Designing a minibinder against a CENP-V/GFA domain-containing protein

The target was a CENP-V/GFA domain-containing protein, represented by this sequence: MSPAPAAGTPADIHTYTGGCLCQAVRFRATGPLLAAATCHCRECQYLSGGAPAHALLLPAGALRLERGAPREYHYRSAAGRRVMRSFCADCGTPLFGHTEDAGYTVVRAGALDEPERFANQLTVWTASAPPWHAIDTAHPHFAGNAPS

The starting minibinder had this sequence: GKDDEIFAALTARLILAQWNGDPDAQKKVAREILEQAQRASGDRSFAAVFSQIAEQEPDPFPFMTIWYAIYLALPEDQQERFEREYKEWVARQ

Co-folded model of the target and the binder:
Amino acid sequence: MSPAPAAGTPADIHTYTGGCLCQAVRFRATGPLLAAATCHCRECQYLSGGAPAHALLLPAGALRLERGAPREYHYRSAAGRRVMRSFCADCGTPLFGHTEDAGYTVVRAGALDEPERFANQLTVWTASAPPWHAIDTAHPHFAGNAPS
Amino acid sequence: GKDDEIFAALTARLILAQWNGDPDAQKKVAREILEQAQRASGDRSFAAVFSQIAEQEPDPFPFMTIWYAIYLALPEDQQERFEREYKEWVARQ
């Protein structure tokens, strides 16, 4: 096996900007990119209008609101962990997510000013995908969650 | 060891502060982690800090989460040094 980076993998600091459709909520997200991921689970389908979720994962503390504040929806996942998903209360655009003890913030790719900066690296919960979802098989993909 | 127990307690406090969205608490805990890593190593360099955090948190997501929390707690000129020294440290691993 090729040498893999140990803890401390090189990471550049990136800055992403974005907001909701109506621009009532604006944000800046700054930090190393932990992952760019696609999730086909049922929760993500509900929260994405039937589509999978596409998201950047950045360390907790990366997100700064520059205008407004999203409305938060709190629930418990099937695994029992507290989950927060947030969206613009005026236009409904999904924006952010956070899971208890995860240590990172999820930023929805659709809210980016430059959505092309999302480049999928892994895909999870493909077993939940309806037949009309396209699945990125060119990158690591998993029927459930990614192995840790 | 006692240093391992202290790091684990500080890390748990950081996660809680992040969940609560409390930037002042996050900065306070991040400074305590930095100081503890320097004290445990006997070395005040940032390279010693990266090595001490990597010993506790070898997986990239937890490591980078602690790394970035410390970065945010530093003054701007120290942030640039912290990032530069991290890149140098990674190159030597």

All structures and binding effects described here were predicted by computer rather than measured.

The first variant changed the binder's Trp19 to Tyr and Trp89 to Asn, and the predicted verdict for binding was impairment. Trp19, in helix 1, had rested against the target's Arg82, His98 and Glu100, while Trp89, in helix 5, had made no lasting contact. The variant could not be placed reliably on the target. The smaller ring at position 19 was the more obvious suspect, but the two mutations came together and neither could be blamed alone. The starting design remained the running best.

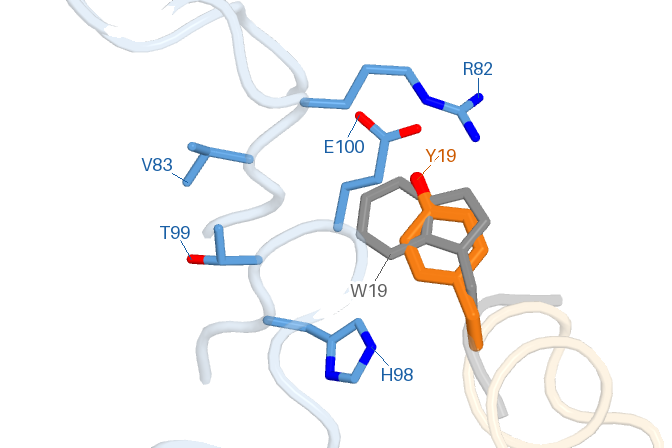
Trp19 to Tyr, overlaid on the earlier design's pose, with the old side chain in gray, the new one in orange and target residues including Arg82, His98 and Glu100 in blue. Only one of the repeated predictions is pictured each time, with dashes for its possible hydrogen bonds; the text goes by what most predictions agree on, which may be fewer bonds.

Once the binder acquired Leu16 to Glu, the modelled complex was far more stable. The leucine, in helix 1, had had no consistent partner on the target, whereas the glutamate formed a salt bridge with the target's Arg82. The binder's Trp19 also gained contact with the target's Val83, and its Phe63 with the target's Pro5. The new charge pair probably drove the gain, even though the binder's Glu83 now sat near another negative charge, the target's Asp12. This variant became the running best.

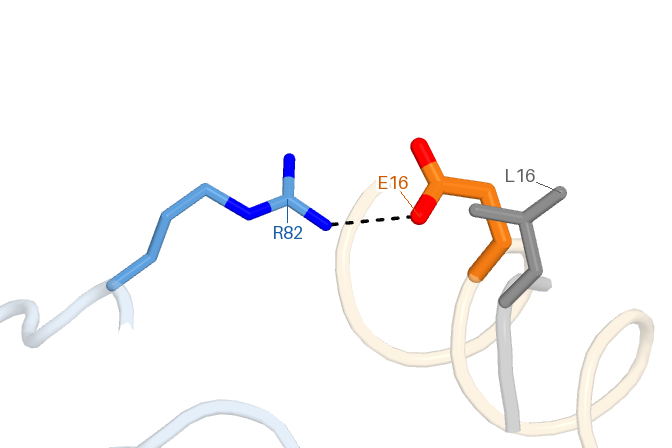
Leu16 to Glu, shown with the target's Arg82.

Gln18 to Ala, also in helix 1, was expected to weaken the complex severely. The glutamine had lain against the target's Ala60, and without it no dependable binding arrangement emerged. Alanine may have been too short to reach that surface, although so modest a contact did not fully explain so large a loss. Gln18 was kept.

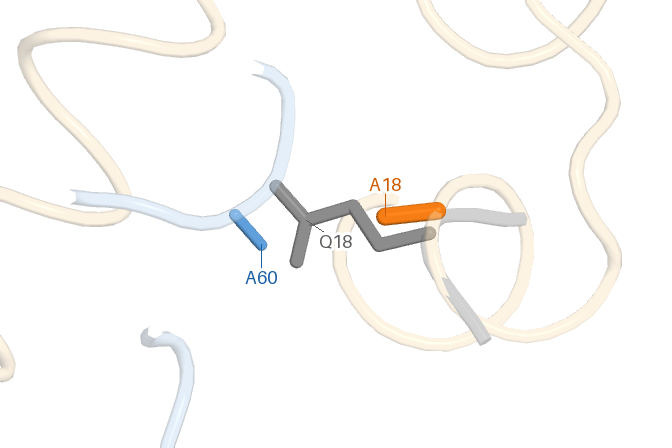
Gln18 to Ala, overlaid on the earlier design's pose, with the target's Ala60.

When Tyr68 to Ile was introduced in helix 4, the prediction was a large impairment of binding. The tyrosine had nestled among the target's Ile13, Thr30, Gly31, Pro32, Pro59 and Ala62, and had hydrogen-bonded to the backbone of Thr30. The variant's position on the target was uncertain. Isoleucine is hydrophobic, but it presumably lacked the reach and flat face to fill this site, and its side chain cannot form hydrogen bonds. The mutation was dropped.

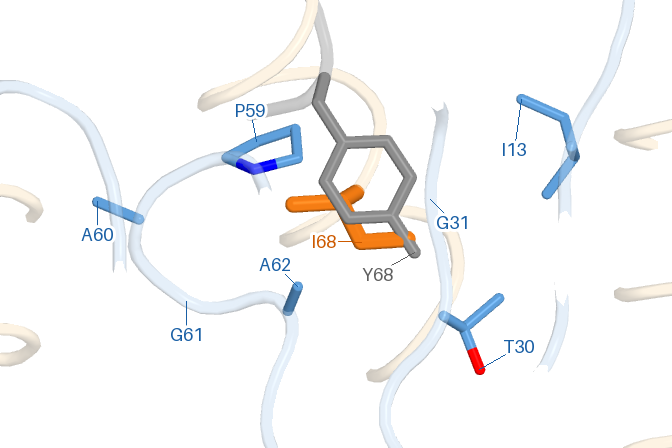
Tyr68 to Ile, with target residues including Ile13, Thr30, Pro59 and Ala62.

With Lys87 changed to Arg in helix 5, the computed complex was about as stable as before. The lysine had touched the target's Ala11 and formed a salt bridge with its Asp12, which the arginine only grazed. Other contacts shifted both ways: the binder's Tyr86, for example, gained a hydrogen bond to the backbone of the target's Thr9, while the binder's Phe63 left the target's Pro5. The salt bridge seemed dispensable, or at least replaceable, and the running best was unchanged.

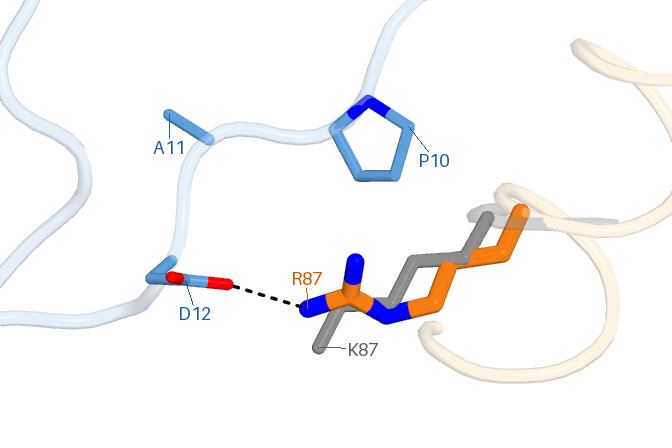
Lys87 to Arg, with the target's Pro10, Ala11 and Asp12.

Ala54 to Ile, in helix 3, was expected to leave the complex essentially unchanged. The alanine had touched the target's Pro5, and the larger isoleucine reached the adjacent Ala6 as well. Meanwhile, the binder's Phe63 and Gln93 lost contact with the target's Pro5 and Ala4, respectively. These exchanges near the target's N terminus may have cancelled out, or may have mattered little. Ala54 stayed.

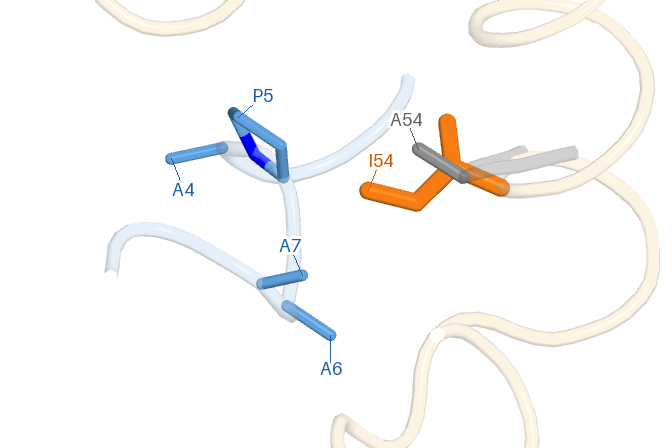
Ala54 to Ile, with the target's Ala4 through Ala7.

When Tyr71 to Val was made in helix 4, the computed verdict was much poorer binding. The tyrosine had only brushed the target's Ile13, yet the valine variant had no trustworthy placement on the target. The contacts did not explain this result. One possibility was that the ring supported the binder's own structure, and that valine, which is small and less suited to helices, could not. The running best kept Tyr71.

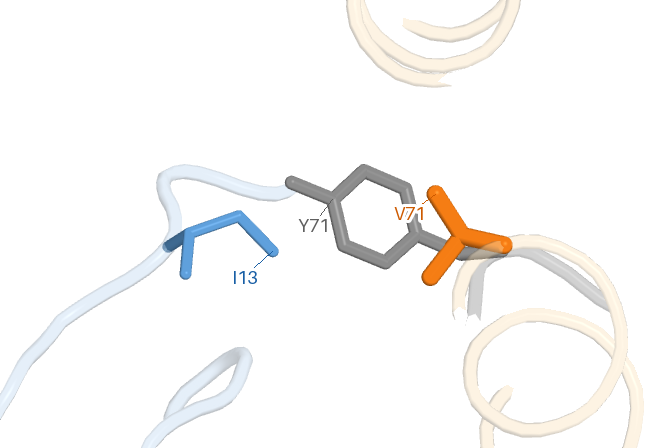
Tyr71 to Val, overlaid on the earlier design's pose, with the target's Ile13.

Given Lys87 to Glu, the binder was predicted to form a far less stable complex. The mutation put a negative charge where the lysine had paired with the target's Asp12, and no clear binding geometry remained. Since arginine had given up that salt bridge at no apparent cost, repulsion from the aspartate was a likelier cause than the missing bridge alone. The mutation was not carried forward.

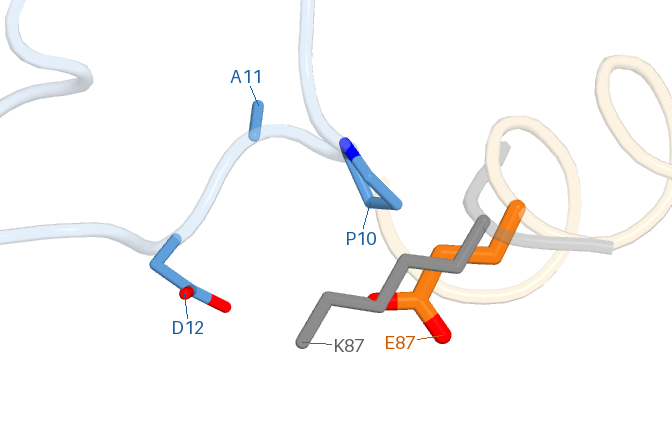
Lys87 to Glu, overlaid on the earlier design's pose, with the target's Pro10, Ala11 and Asp12.

Met64 to Gln and Tyr68 to Phe, made together in helix 4, were expected to weaken the complex. The methionine had lain across the target's Pro32 and Leu34. Glutamine kept the leucine contact and hydrogen-bonded to the backbone of the target's Thr9, but lost the proline. Phenylalanine preserved most of the tyrosine's packing but, lacking the hydroxyl, lost the hydrogen bond and contact with the target's Thr30. Either change could have been responsible, and neither was kept.

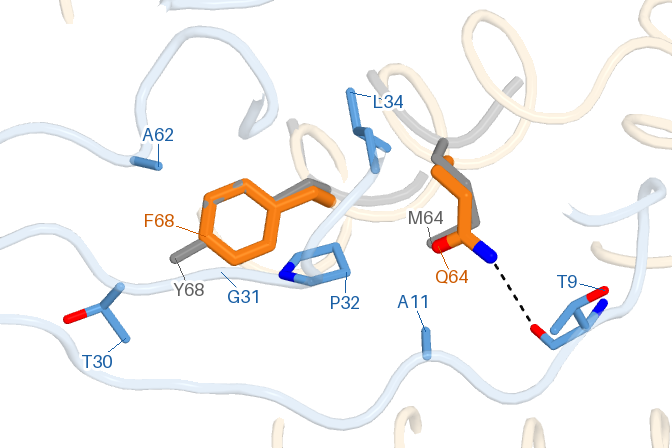
Met64 to Gln and Tyr68 to Phe, with target residues including Thr9, Thr30, Pro32 and Leu34.

When Pro62 to Lys was introduced, the predicted verdict for binding was improvement. The proline, in helix 4, had not engaged the target in any sustained way. The lysine reached the target's Asp101, forming a salt bridge with its side chain and a hydrogen bond with its backbone. A long, positive side chain appeared to suit this acidic loop, though removing proline might also have affected the helix. This variant, carrying Glu16 and Lys62, became the running best.

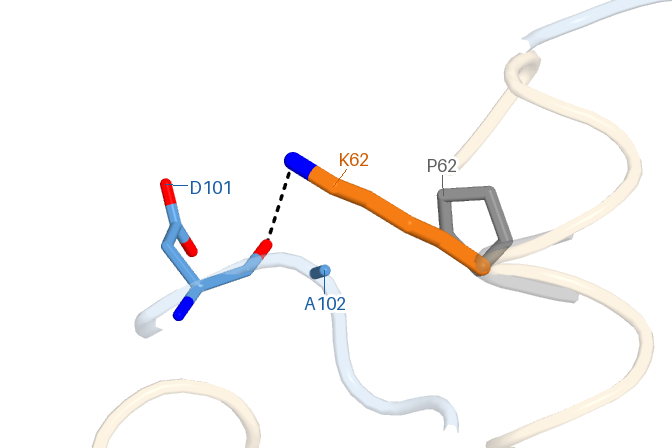
Pro62 to Lys, with the target's Asp101 and Ala102.

After the binder acquired both Ile15 to Ser and Glu83 to Gln, the modelled complex was more stable. In helix 1, the nonpolar isoleucine had pressed against the target's charged Asp101, and serine offered it a hydrogen bond instead. In helix 5, the glutamate had only skimmed the target's Ala11 and Ile13, whereas glutamine hydrogen-bonded to the backbone of Ala11 and removed a negative charge near the target's Asp12. Both changes made chemical sense, but their contributions could not be separated. Both joined the running best.

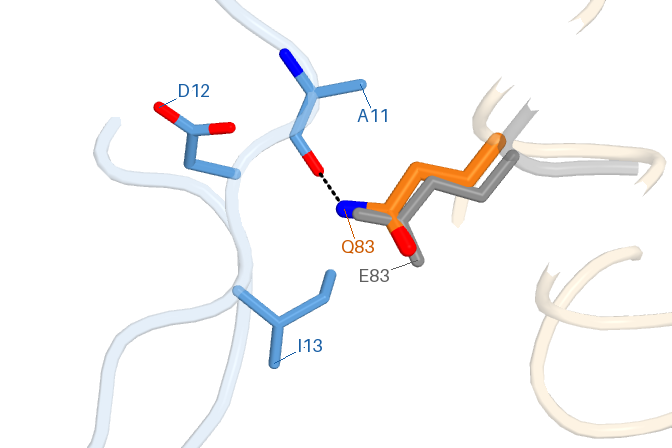
Glu83 to Gln, with the target's Ala11, Asp12 and Ile13.

Trp19 to Gln was expected to loosen the complex. The tryptophan had spread over the target's Arg82, Val83, His98, Thr99 and Glu100, while glutamine found no regular partner. The binder also lost the hydrogen bond from its Ser15 to the target's Asp101 and the salt bridge from its Glu16 to the target's Arg82. This suggested that the large ring helped hold its helix 1 neighbours against the target. Trp19 was retained.

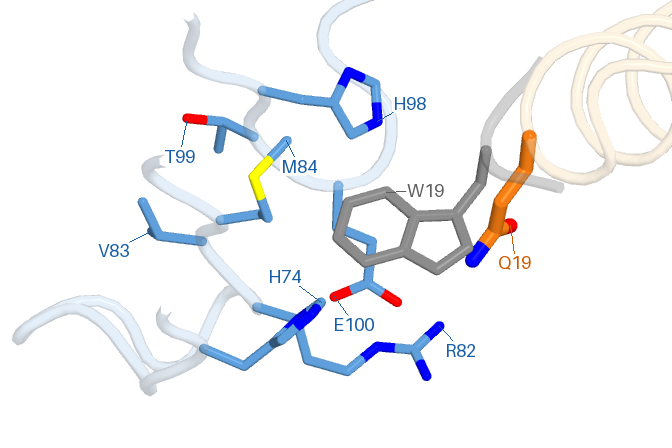
Trp19 to Gln, with target residues including Arg82, Val83, His98, Thr99 and Glu100.

When Met64 to Asn was introduced, the computed effect on binding was impairment. In the running best, the methionine had touched the target's Thr9, Pro32 and Leu34, whereas asparagine met the target's Pro10 and Leu34. The salt bridge from the binder's Lys87 to the target's Asp12 also disappeared. Both polar replacements at position 64 had lost the target's Pro32, hinting that this patch preferred a long, nonpolar side chain. Met64 stayed.

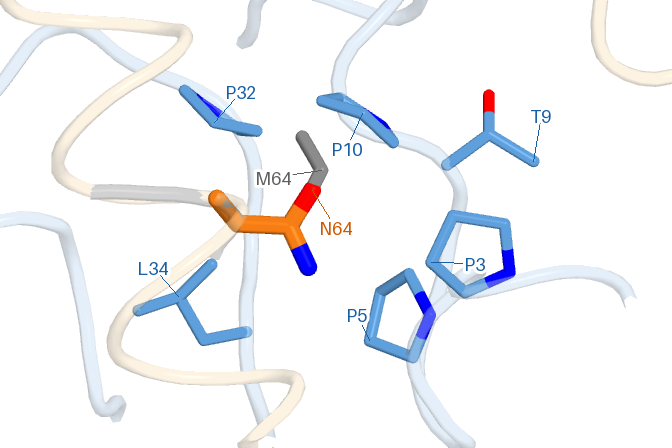
Met64 to Asn, with target residues including Thr9, Pro10, Pro32 and Leu34.

With Tyr86 changed to Val in helix 5, the predicted complex was about as stable as before. The tyrosine had leaned on the target's Ala11, which valine scarcely reached. The binder's Phe63 and Gln83 gained contact with the target's Pro5 and Ile13, respectively, while the binder's Glu16 came close to the target's like-charged Glu100. The ring at position 86 did not appear essential, but the mutation was not adopted.

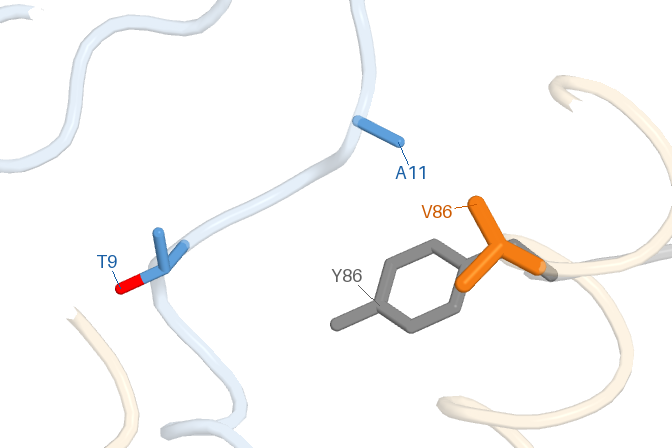
Tyr86 to Val, with the target's Thr9 and Ala11.

Gln83 to Lys and Lys87 to Met, both in helix 5, were together expected to leave the complex much as it was. Position 83 lost its hydrogen bond to the backbone of the target's Ala11 and made only glancing contact. Position 87 traded its salt bridge with the target's Asp12 for packing against that same alanine, and the binder's Trp67 left the target's Ile13. This end of the interface seemed tolerant when no negative charge was added, although one mutation might have offset the other. The running best stood.

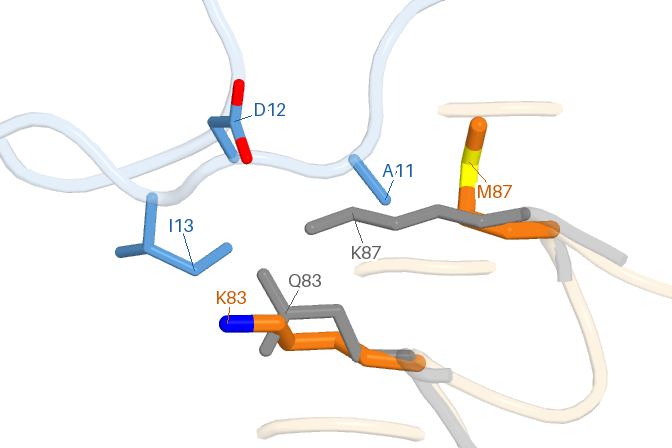
Gln83 to Lys and Lys87 to Met, with the target's Ala11, Asp12 and Ile13.

The best design overall carried Ile15 to Ser, Leu16 to Glu, Pro62 to Lys and Glu83 to Gln. It was predicted to bind far better than the starting design, and its interface was modelled with confidence.

Its sequence was: GKDDEIFAALTARLSEAQWNGDPDAQKKVAREILEQAQRASGDRSFAAVFSQIAEQEPDPFKFMTIWYAIYLALPEDQQERFQREYKEWVARQ

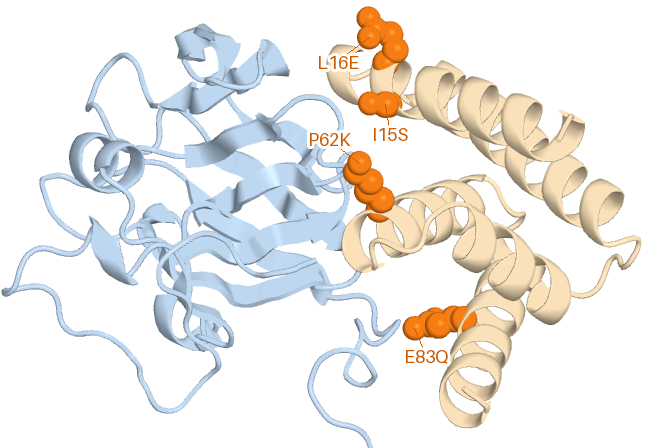
The whole final complex, with the target in pale blue, the binder in pale orange and the side chains that differ from the start as orange spheres.

Against this target, the predictions favored a binder with large side chains anchoring helices 1 and 4. Trp19 covered the target's surface around Arg82 and His98, Tyr68 combined broad packing with a hydrogen bond to the target's Thr30, and Met64 supplied nonpolar contact with the target's Pro32 and Leu34. The binder's Gln18 and Tyr71 mattered more than their modest contacts suggested. Its Phe61, Thr65 and Trp67 also lined the interface, but were never varied.

Around those anchors, the predictions favored polar groups matched to the target: an acid at binder position 16 for the target's Arg82, a base at 62 near the target's Asp101 and, tested only as a pair, the neutral hydrogen-bonding residues Ser15 and Gln83. Binder positions 54 and 86 tolerated the replacements tried, and 87 accepted arginine or, alongside Lys83, methionine. The changes to avoid were smaller side chains at 18, 19, 68 or 71, a polar amide at 64, and a negative charge at 87, facing the target's Asp12.